The target is the transcriptional repressor SdpR from Nitrososphaeraceae: MTGSLWKALAEDNRRRILLLLREHEMYPTEIAKHFDTTLAAVSTNLRILKDADLIKETREGQKKRYSINPKTTMEIKDFFDKMWGQSLEDLKVFVEEKSNKEKEKK

The starting design is a 76-residue helical minibinder: SLEEELKEIVKDPDGAMFIAENTLSVAKKAEKSKDEEFKRRIFKRARKILKLLEKAQPKENPRLRAVIKKIKKVLQ

Folding the sequences together gives this model.
């Protein structure tokens, strides 16, 4: 795995973007709604993730839609499964989780 | 091998930090688990990973050293 991969994964917000994109493809404006930040900052993070081959960009006219790169993310999943000797649930272990489990979900 | 791959990753400061933070997160989850077998397996692996992180010369990286101290506290 390359140095650009670890740089891309070292920042918490970029890992959170990956978790969002695992659920479905998104436009940058949709991604930005999940962060207290600017669209420009989201676009910068998407560029870093794309350059690390963690996400794919699809052009739709003037818009760009982003999706998980399944090959790269599966390789990362396989690595961490070996590291822990069992299947971890998903990319959630890459993000420090603090709220959604405690938000009553009955 | 996995150990050789981990050794290469932790040579990169960003790789070492990501591995350390992942280890801390997983160790904390295991610490809170009532599944005794899960906790034992995770702690055993976390101790091996901690050894690799310490060999990566963490004394020149205060952020990494701080995370390592937190891992040690969880594993006691």
């Amino acid at each position: 795995m390359t140095g650009s991969l670890w740089k891309a994964l070292a920042e918490d917000n970029r890992r959170r973007i990956l978790l969002l994109l695992r659920e479905h493809e998104m436009y940058p404006t949709e991604i930005a709604k999940h962060f207290d930040t600017t669209l420009a900052a989201v676009s910068t993070n998407l560029r870093i993730l794309k350059d690390a081959d963690l996400i794919k960009e699809t052009r739709e006219g003037q818009k760009k839609r982003y999706s998980i790169n399944p090959k790269t993310t599966m390789e990362i999943k396989d690595f961490f499964d070996k590291m822990w000797g069992q299947s971890l649930e998903d990319l959630k272990v890459f993000v420090e989780e603090k709220s959604n489990k405690e938000k009553e979900k009955k | 091998s996995l150990e050789e791959e981990l050794k290469e990753i932790v040579k990169d400061p960003d790789g070492a930090m990501f591995i350390a933070e992942n280890t801390l997160s997983v160790a904390k989850k295991a610490e809170k688990s009532k599944d005794e077998e899960f906790k034992r397996r995770i702690f055993k692996r976390a101790r091996k990973i901690l050894k690799l992180l310490e060999k990566a010369q963490p004394k020149e990286n205060p952020r990494l050293r701080a995370v390592i101290k937190k891992i040690k506290k969880v594993l006691q």

The site combines target W6, L9 and A10, flanked by the basic K7 and R15, with a hydrophobic surface formed by target F79, F80, M83, W84 and F94. Binder helix 1 lies against target F79 and M83, helix 2 runs across the site from K7 to W84, and helix 3 covers W84. Every effect on binding described here, like every structure, is predicted by a model and has not been observed experimentally. Each round changes the template, meaning the best binder so far, which is initially the starting design.

In round 1, D12Q/E21D/A46R ranks level with the template. The shorter D21 keeps the salt bridge to target R15, and position 12 remains peripheral. R46 only grazes target W84, against which the alanine rests. The changes are not kept.

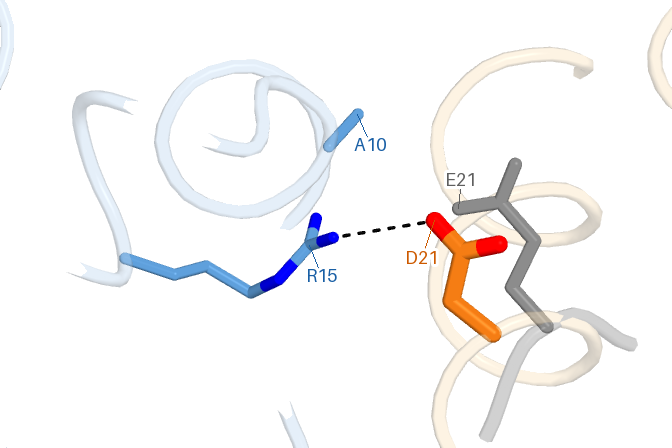
E21D is shown near target A10 and R15, with the old side chain gray, the new one orange and target residues blue. Here and below, any dashes link polar atoms that lie close in one sampled model; the text follows the consensus of the predictions, so the two can differ.

In round 2, I19W/T23K ranks far worse and is discarded. The template's I19 and T23 sit against target M83 and W84, respectively, but the variant cannot be placed reliably. A bulky ring and a charge may fit this hydrophobic surface poorly, though their effects cannot be separated.

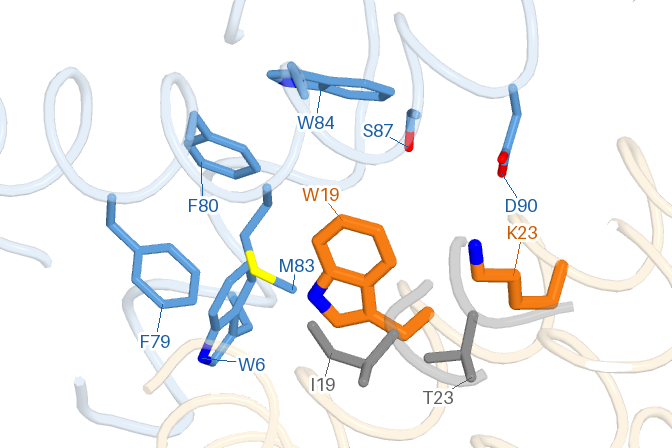
I19W/T23K is shown with target F79, F80, M83 and W84.

Round 3, G15S/R41F, is predicted to be tolerated, without gain. S15 makes only glancing contact with target W6, K7 and A10. F41 exchanges the arginine's hydrogen bond to target Q86 for contact with G85, suggesting that the bond is dispensable. The template stands.

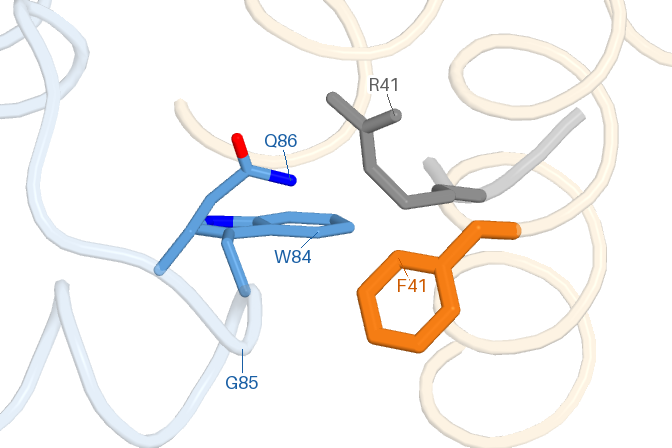
R41F is shown beside target W84, G85 and Q86.

With L2Y/F18V/I19V in round 4, predicted affinity is much higher. V18 retains target W6, L9 and F80, gives up R15 and F94, and adds A10. Y2 keeps target K82 and M83 but leaves F79, while V19 draws back from M83. A compact valine may seat helix 2 better than phenylalanine does, although no change is isolated. This variant becomes the template.

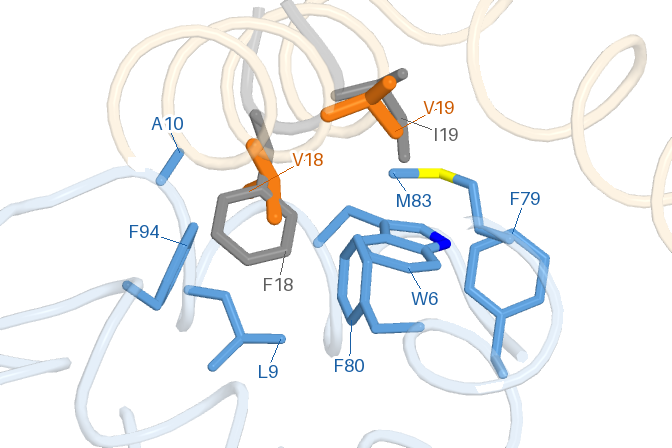
F18V/I19V is shown among target W6, L9, A10, F80 and M83.

In round 5, Y2A/D14A/V18L/R45G is far inferior by the score and is dropped. A2 loses target M83, A14 loses target K7 and A10, and L18 also loses A10. G45 cannot form the arginine's hydrogen bonds to the target backbone at K82 and M83, and scarcely reaches W84. Stripping contacts from three helices probably explains the decline, and glycine may also destabilize helix 3.

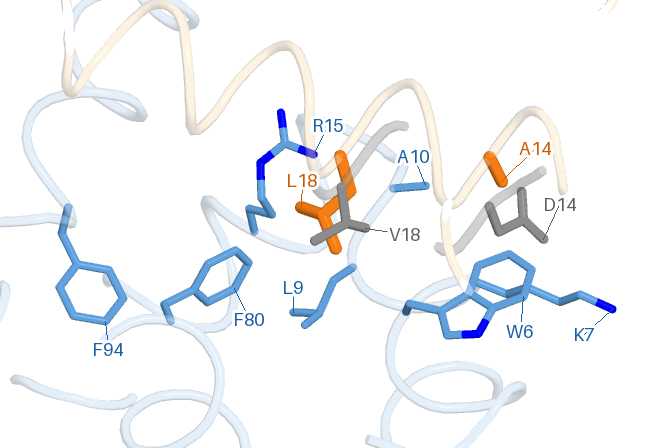
V18L/D14A is shown with target W6, K7, L9, A10 and F80.

Round 6, E5L/V18L/V19L/V26M, ranks worse. L5 adds target W6, L19 engages target F79, F80 and M83, and M26 stays on target W84. L18 trades target A10 for R15, and binder L6 loses target M83. More hydrophobic contact therefore does not ensure improvement, perhaps because longer side chains disturb the fit of helix 2. The template is retained.

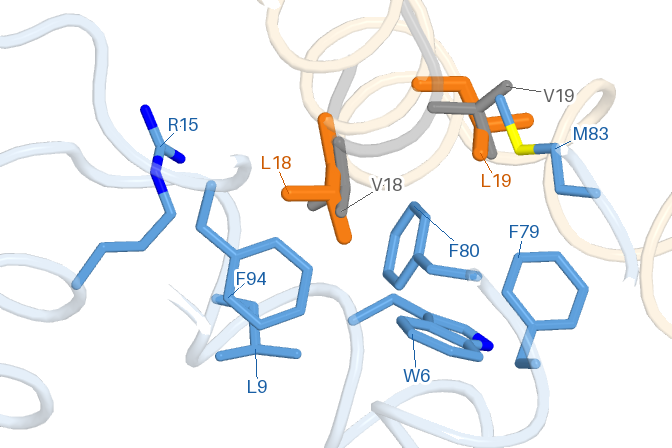
V18L/V19L is shown with target W6, L9, R15, F80 and M83.

In round 7, E5A/E21D/R63W leaves predicted affinity about the same and is not adopted. D21 again pairs with target R15. A5 largely withdraws from target F79, and W63 loses the arginine's faint contact with target A10, so neither contact appears important here.

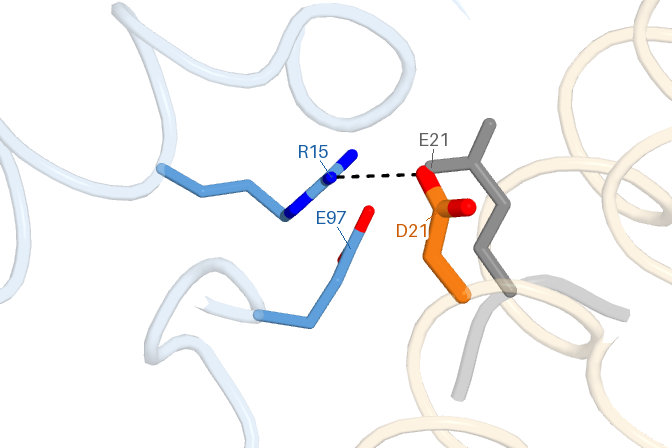
E21D is shown with target R15 and E97.

Round 8, I9A/L52M, is predicted to be advantageous and supplies the next template. A9 still meets target W6 and F79, while position 52 has no persistent target contact before or after. Binder D12 gains target W6, and binder E5 and L6 lose target F79. These contacts do not readily explain the gain.

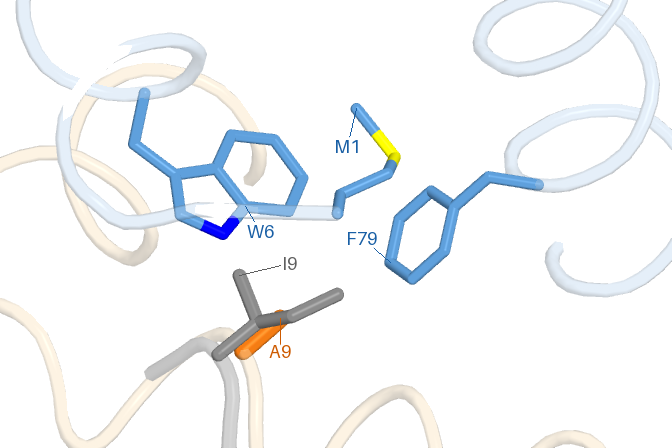
I9A is shown near target W6 and F79.

In round 9, G15A/M17I/E21A/T23V is superior by the score. A15 settles against target W6, I17 gains target A10, and V23 presents a methyl in place of a hydroxyl near target W84. A21 gives up the salt bridge to target R15. Binder Y2 and L6 regain target F79, with Y2 bonding to its backbone, while binder A9 and D12 lose their packing. Closer nonpolar contact along helix 2 plausibly outweighs these losses. All four changes enter the template.

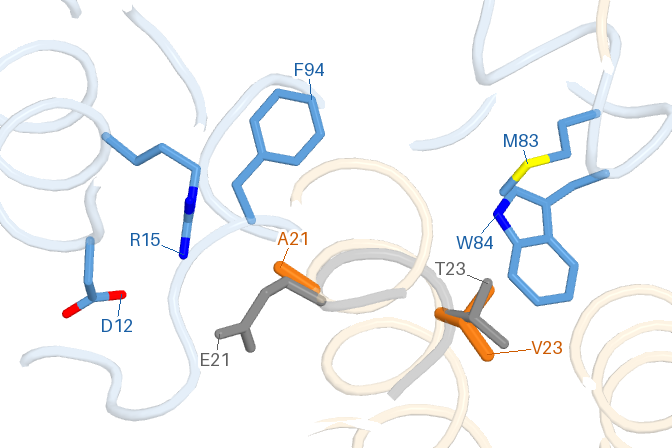
E21A/T23V is shown with target R15, M83, W84 and F94.

With Y2I/V18F/I49W in round 10, predicted affinity is much lower, and the template holds. I2 lacks the hydrogen bond to target F79, although W49 adds one to the backbone of target M83. F18 again reaches target R15 and F94 at the expense of A10, and binder V19 loses target F80 and M83. The larger rings may lift their neighbors off the surface.

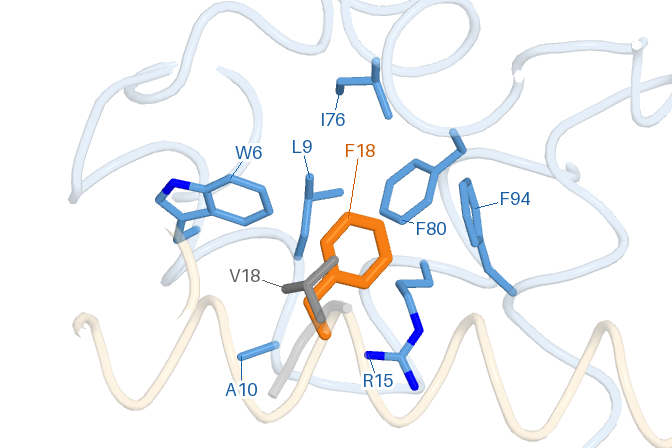
V18F is shown among target W6, L9, A10, R15, F80 and F94.

Round 11, Y2E/N22L/I49K, is predicted to be severely damaging and is set aside. L22 adds target L88 and V93 but cannot make the asparagine's hydrogen bond to W84. E2 loses target F79, K49 loses target M83, and binder R45 no longer bonds to M83. Both the missing hydrogen bonds and the new charges beside hydrophobic residues are possible causes.

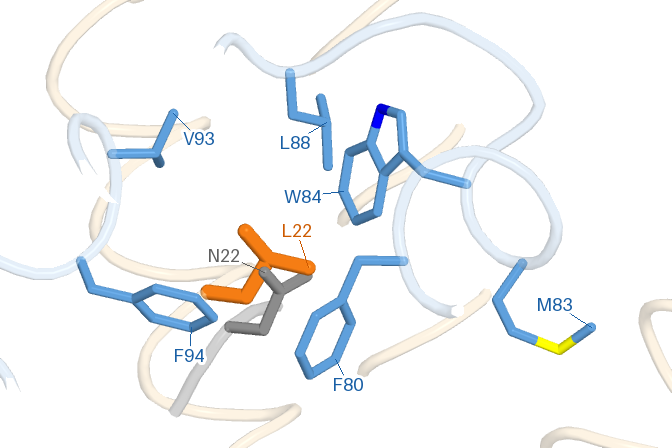
N22L is shown with target F80, W84, L88, V93 and F94.

In round 12, E5W/N22M/R45W ranks far worse. The binder shifts, and W5 lies against target F79, K82 and M83 while binder Y2 and L6 lose F79. M22 and W45 both forfeit their predecessors' hydrogen bonds and their hold on target W84. Added bulk appears to be a poor substitute for these polar anchors, and the template is unchanged.

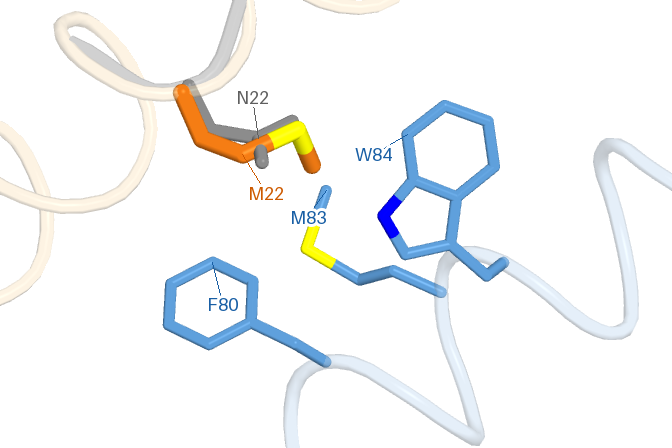
N22M is shown with target F80, M83 and W84, with the old binder overlaid on the new pose.

Round 13, Y2F/N22Y/S25M, is inferior by the score and is not kept. The pose moves again. Y22 retains target F80 but loses F94 and the bond to W84. M25 abandons the serine's hydrogen bonds to the target backbone at V93 and V95, and F2 lacks the bond to target F79. Small polar side chains at 22 and 25 may help fix the binder's position.

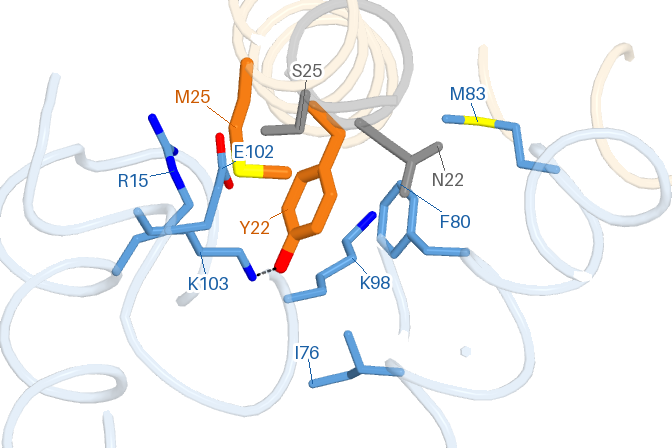
N22Y/S25M is shown with target R15, I76, F80 and M83.

In round 14, Y2F/A21E is predicted to be neutral, so the template remains. F2 preserves contact with target F79, K82 and M83 without the tyrosine's hydrogen bond. E21 restores the salt bridge to target R15 but lies near the like-charged target D12. Binder R63 also approaches target R15, and binder I17 loses target A10, so favorable and unfavorable effects may cancel.

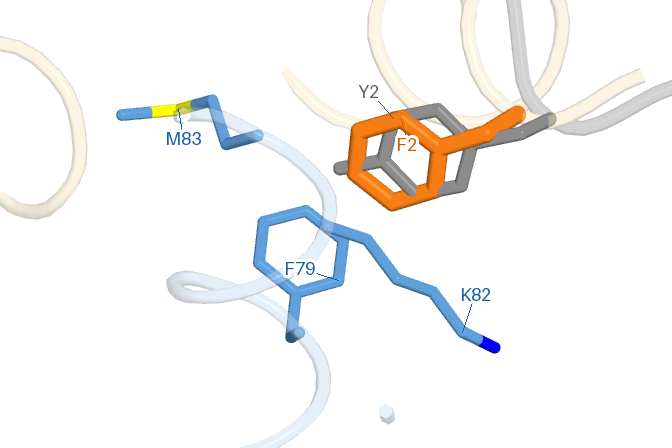
Y2F is shown beside target F79, K82 and M83.

Round 15, L6M/D14G, gives much lower predicted affinity and is discarded. M6 keeps target F79 and M83, but binder Y2 loses target F79 and K82. G14 surrenders most of the aspartate's contact with target W6, K7 and A10. Glycine may also loosen the start of helix 2, although a cost from M6 cannot be excluded.

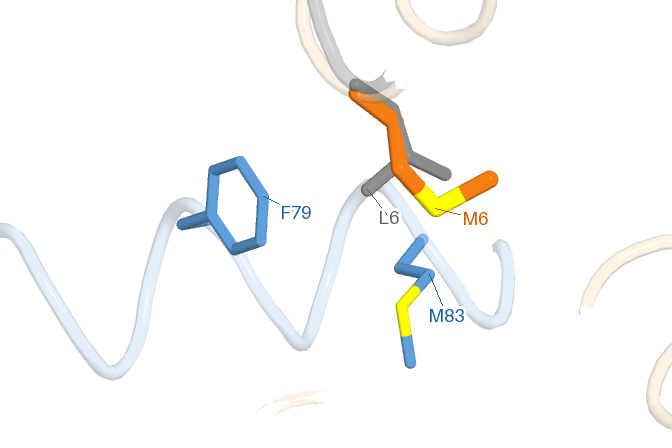
L6M is shown with target F79 and M83.

In round 16, V18L/N22Y/V26L/I49F ranks far worse, leaving the template in place. L18 loses target A10, Y22 touches target W84 without bonding to it, and L26 loses target L88, while F49 keeps the isoleucine's partners. The unchanged binder residues L6, I17 and A46 also lose contacts, consistent with an overfilled interface.

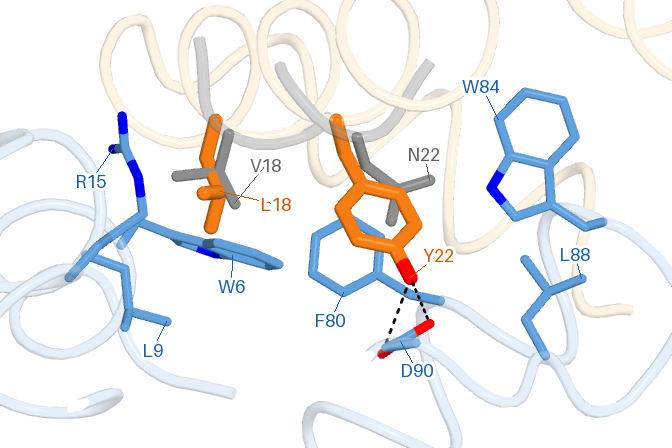
V18L/N22Y is shown with target W6, L9, F80 and W84.

Round 17, Y2F/K28R/K29A, is about equal by the score and is not carried forward. F2 again covers target F79, K82 and M83, supporting the inference that the tyrosine hydroxyl is optional. Position 28 stays clear of the target, while A29 brushes target L91 and binder F38 gains contact there.

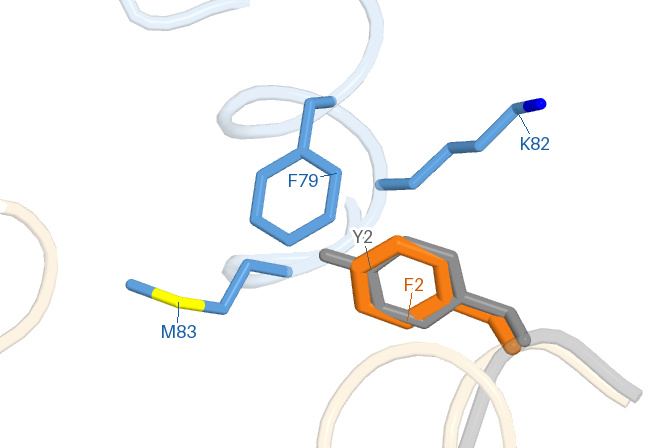
Y2F is shown with target F79, K82 and M83.

The best design overall is the round 9 template, which combines L2Y/I9A/G15A/M17I/F18V/I19V/E21A/T23V/L52M. It ranks far better than the start, and its interface is predicted with confidence. Its sequence is: SYEEELKEAVKDPDAAIVVAANVLSVAKKAEKSKDEEFKRRIFKRARKILKMLEKAQPKENPRLRAVIKKIKKVLQ

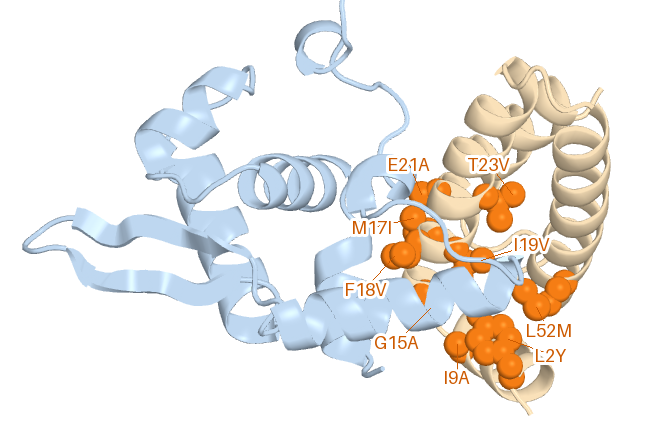
The final complex is shown with the target pale blue, the binder pale orange and side chains that differ from the start as orange spheres.

The predictions favor a helix 2 face of compact nonpolar residues: A15, I17 and V18 at the target's W6, L9 and A10 patch, V19 against target F80 and M83, and V23 and V26 against target W84. Binder I42, A46 and I49 complete the cover over W84, while L6 and either tyrosine or phenylalanine at position 2 meet target F79 and M83. The favored polar residues are D14 beside target K7, N22 bonding to target W84, S25 bonding to the target backbone at V93 and V95, and R45 bonding to it at M83. A salt bridge to target R15 appears unnecessary.

Because the changes come in groups, preferences at single positions remain inferences. The predictions disfavor combinations that enlarge positions 18, 19, 22 or 49, put lysine at 23 or 49, or remove the side chains of D14 or R45. Overall, they favor a close fit that preserves the central hydrogen bonds over added hydrophobic bulk.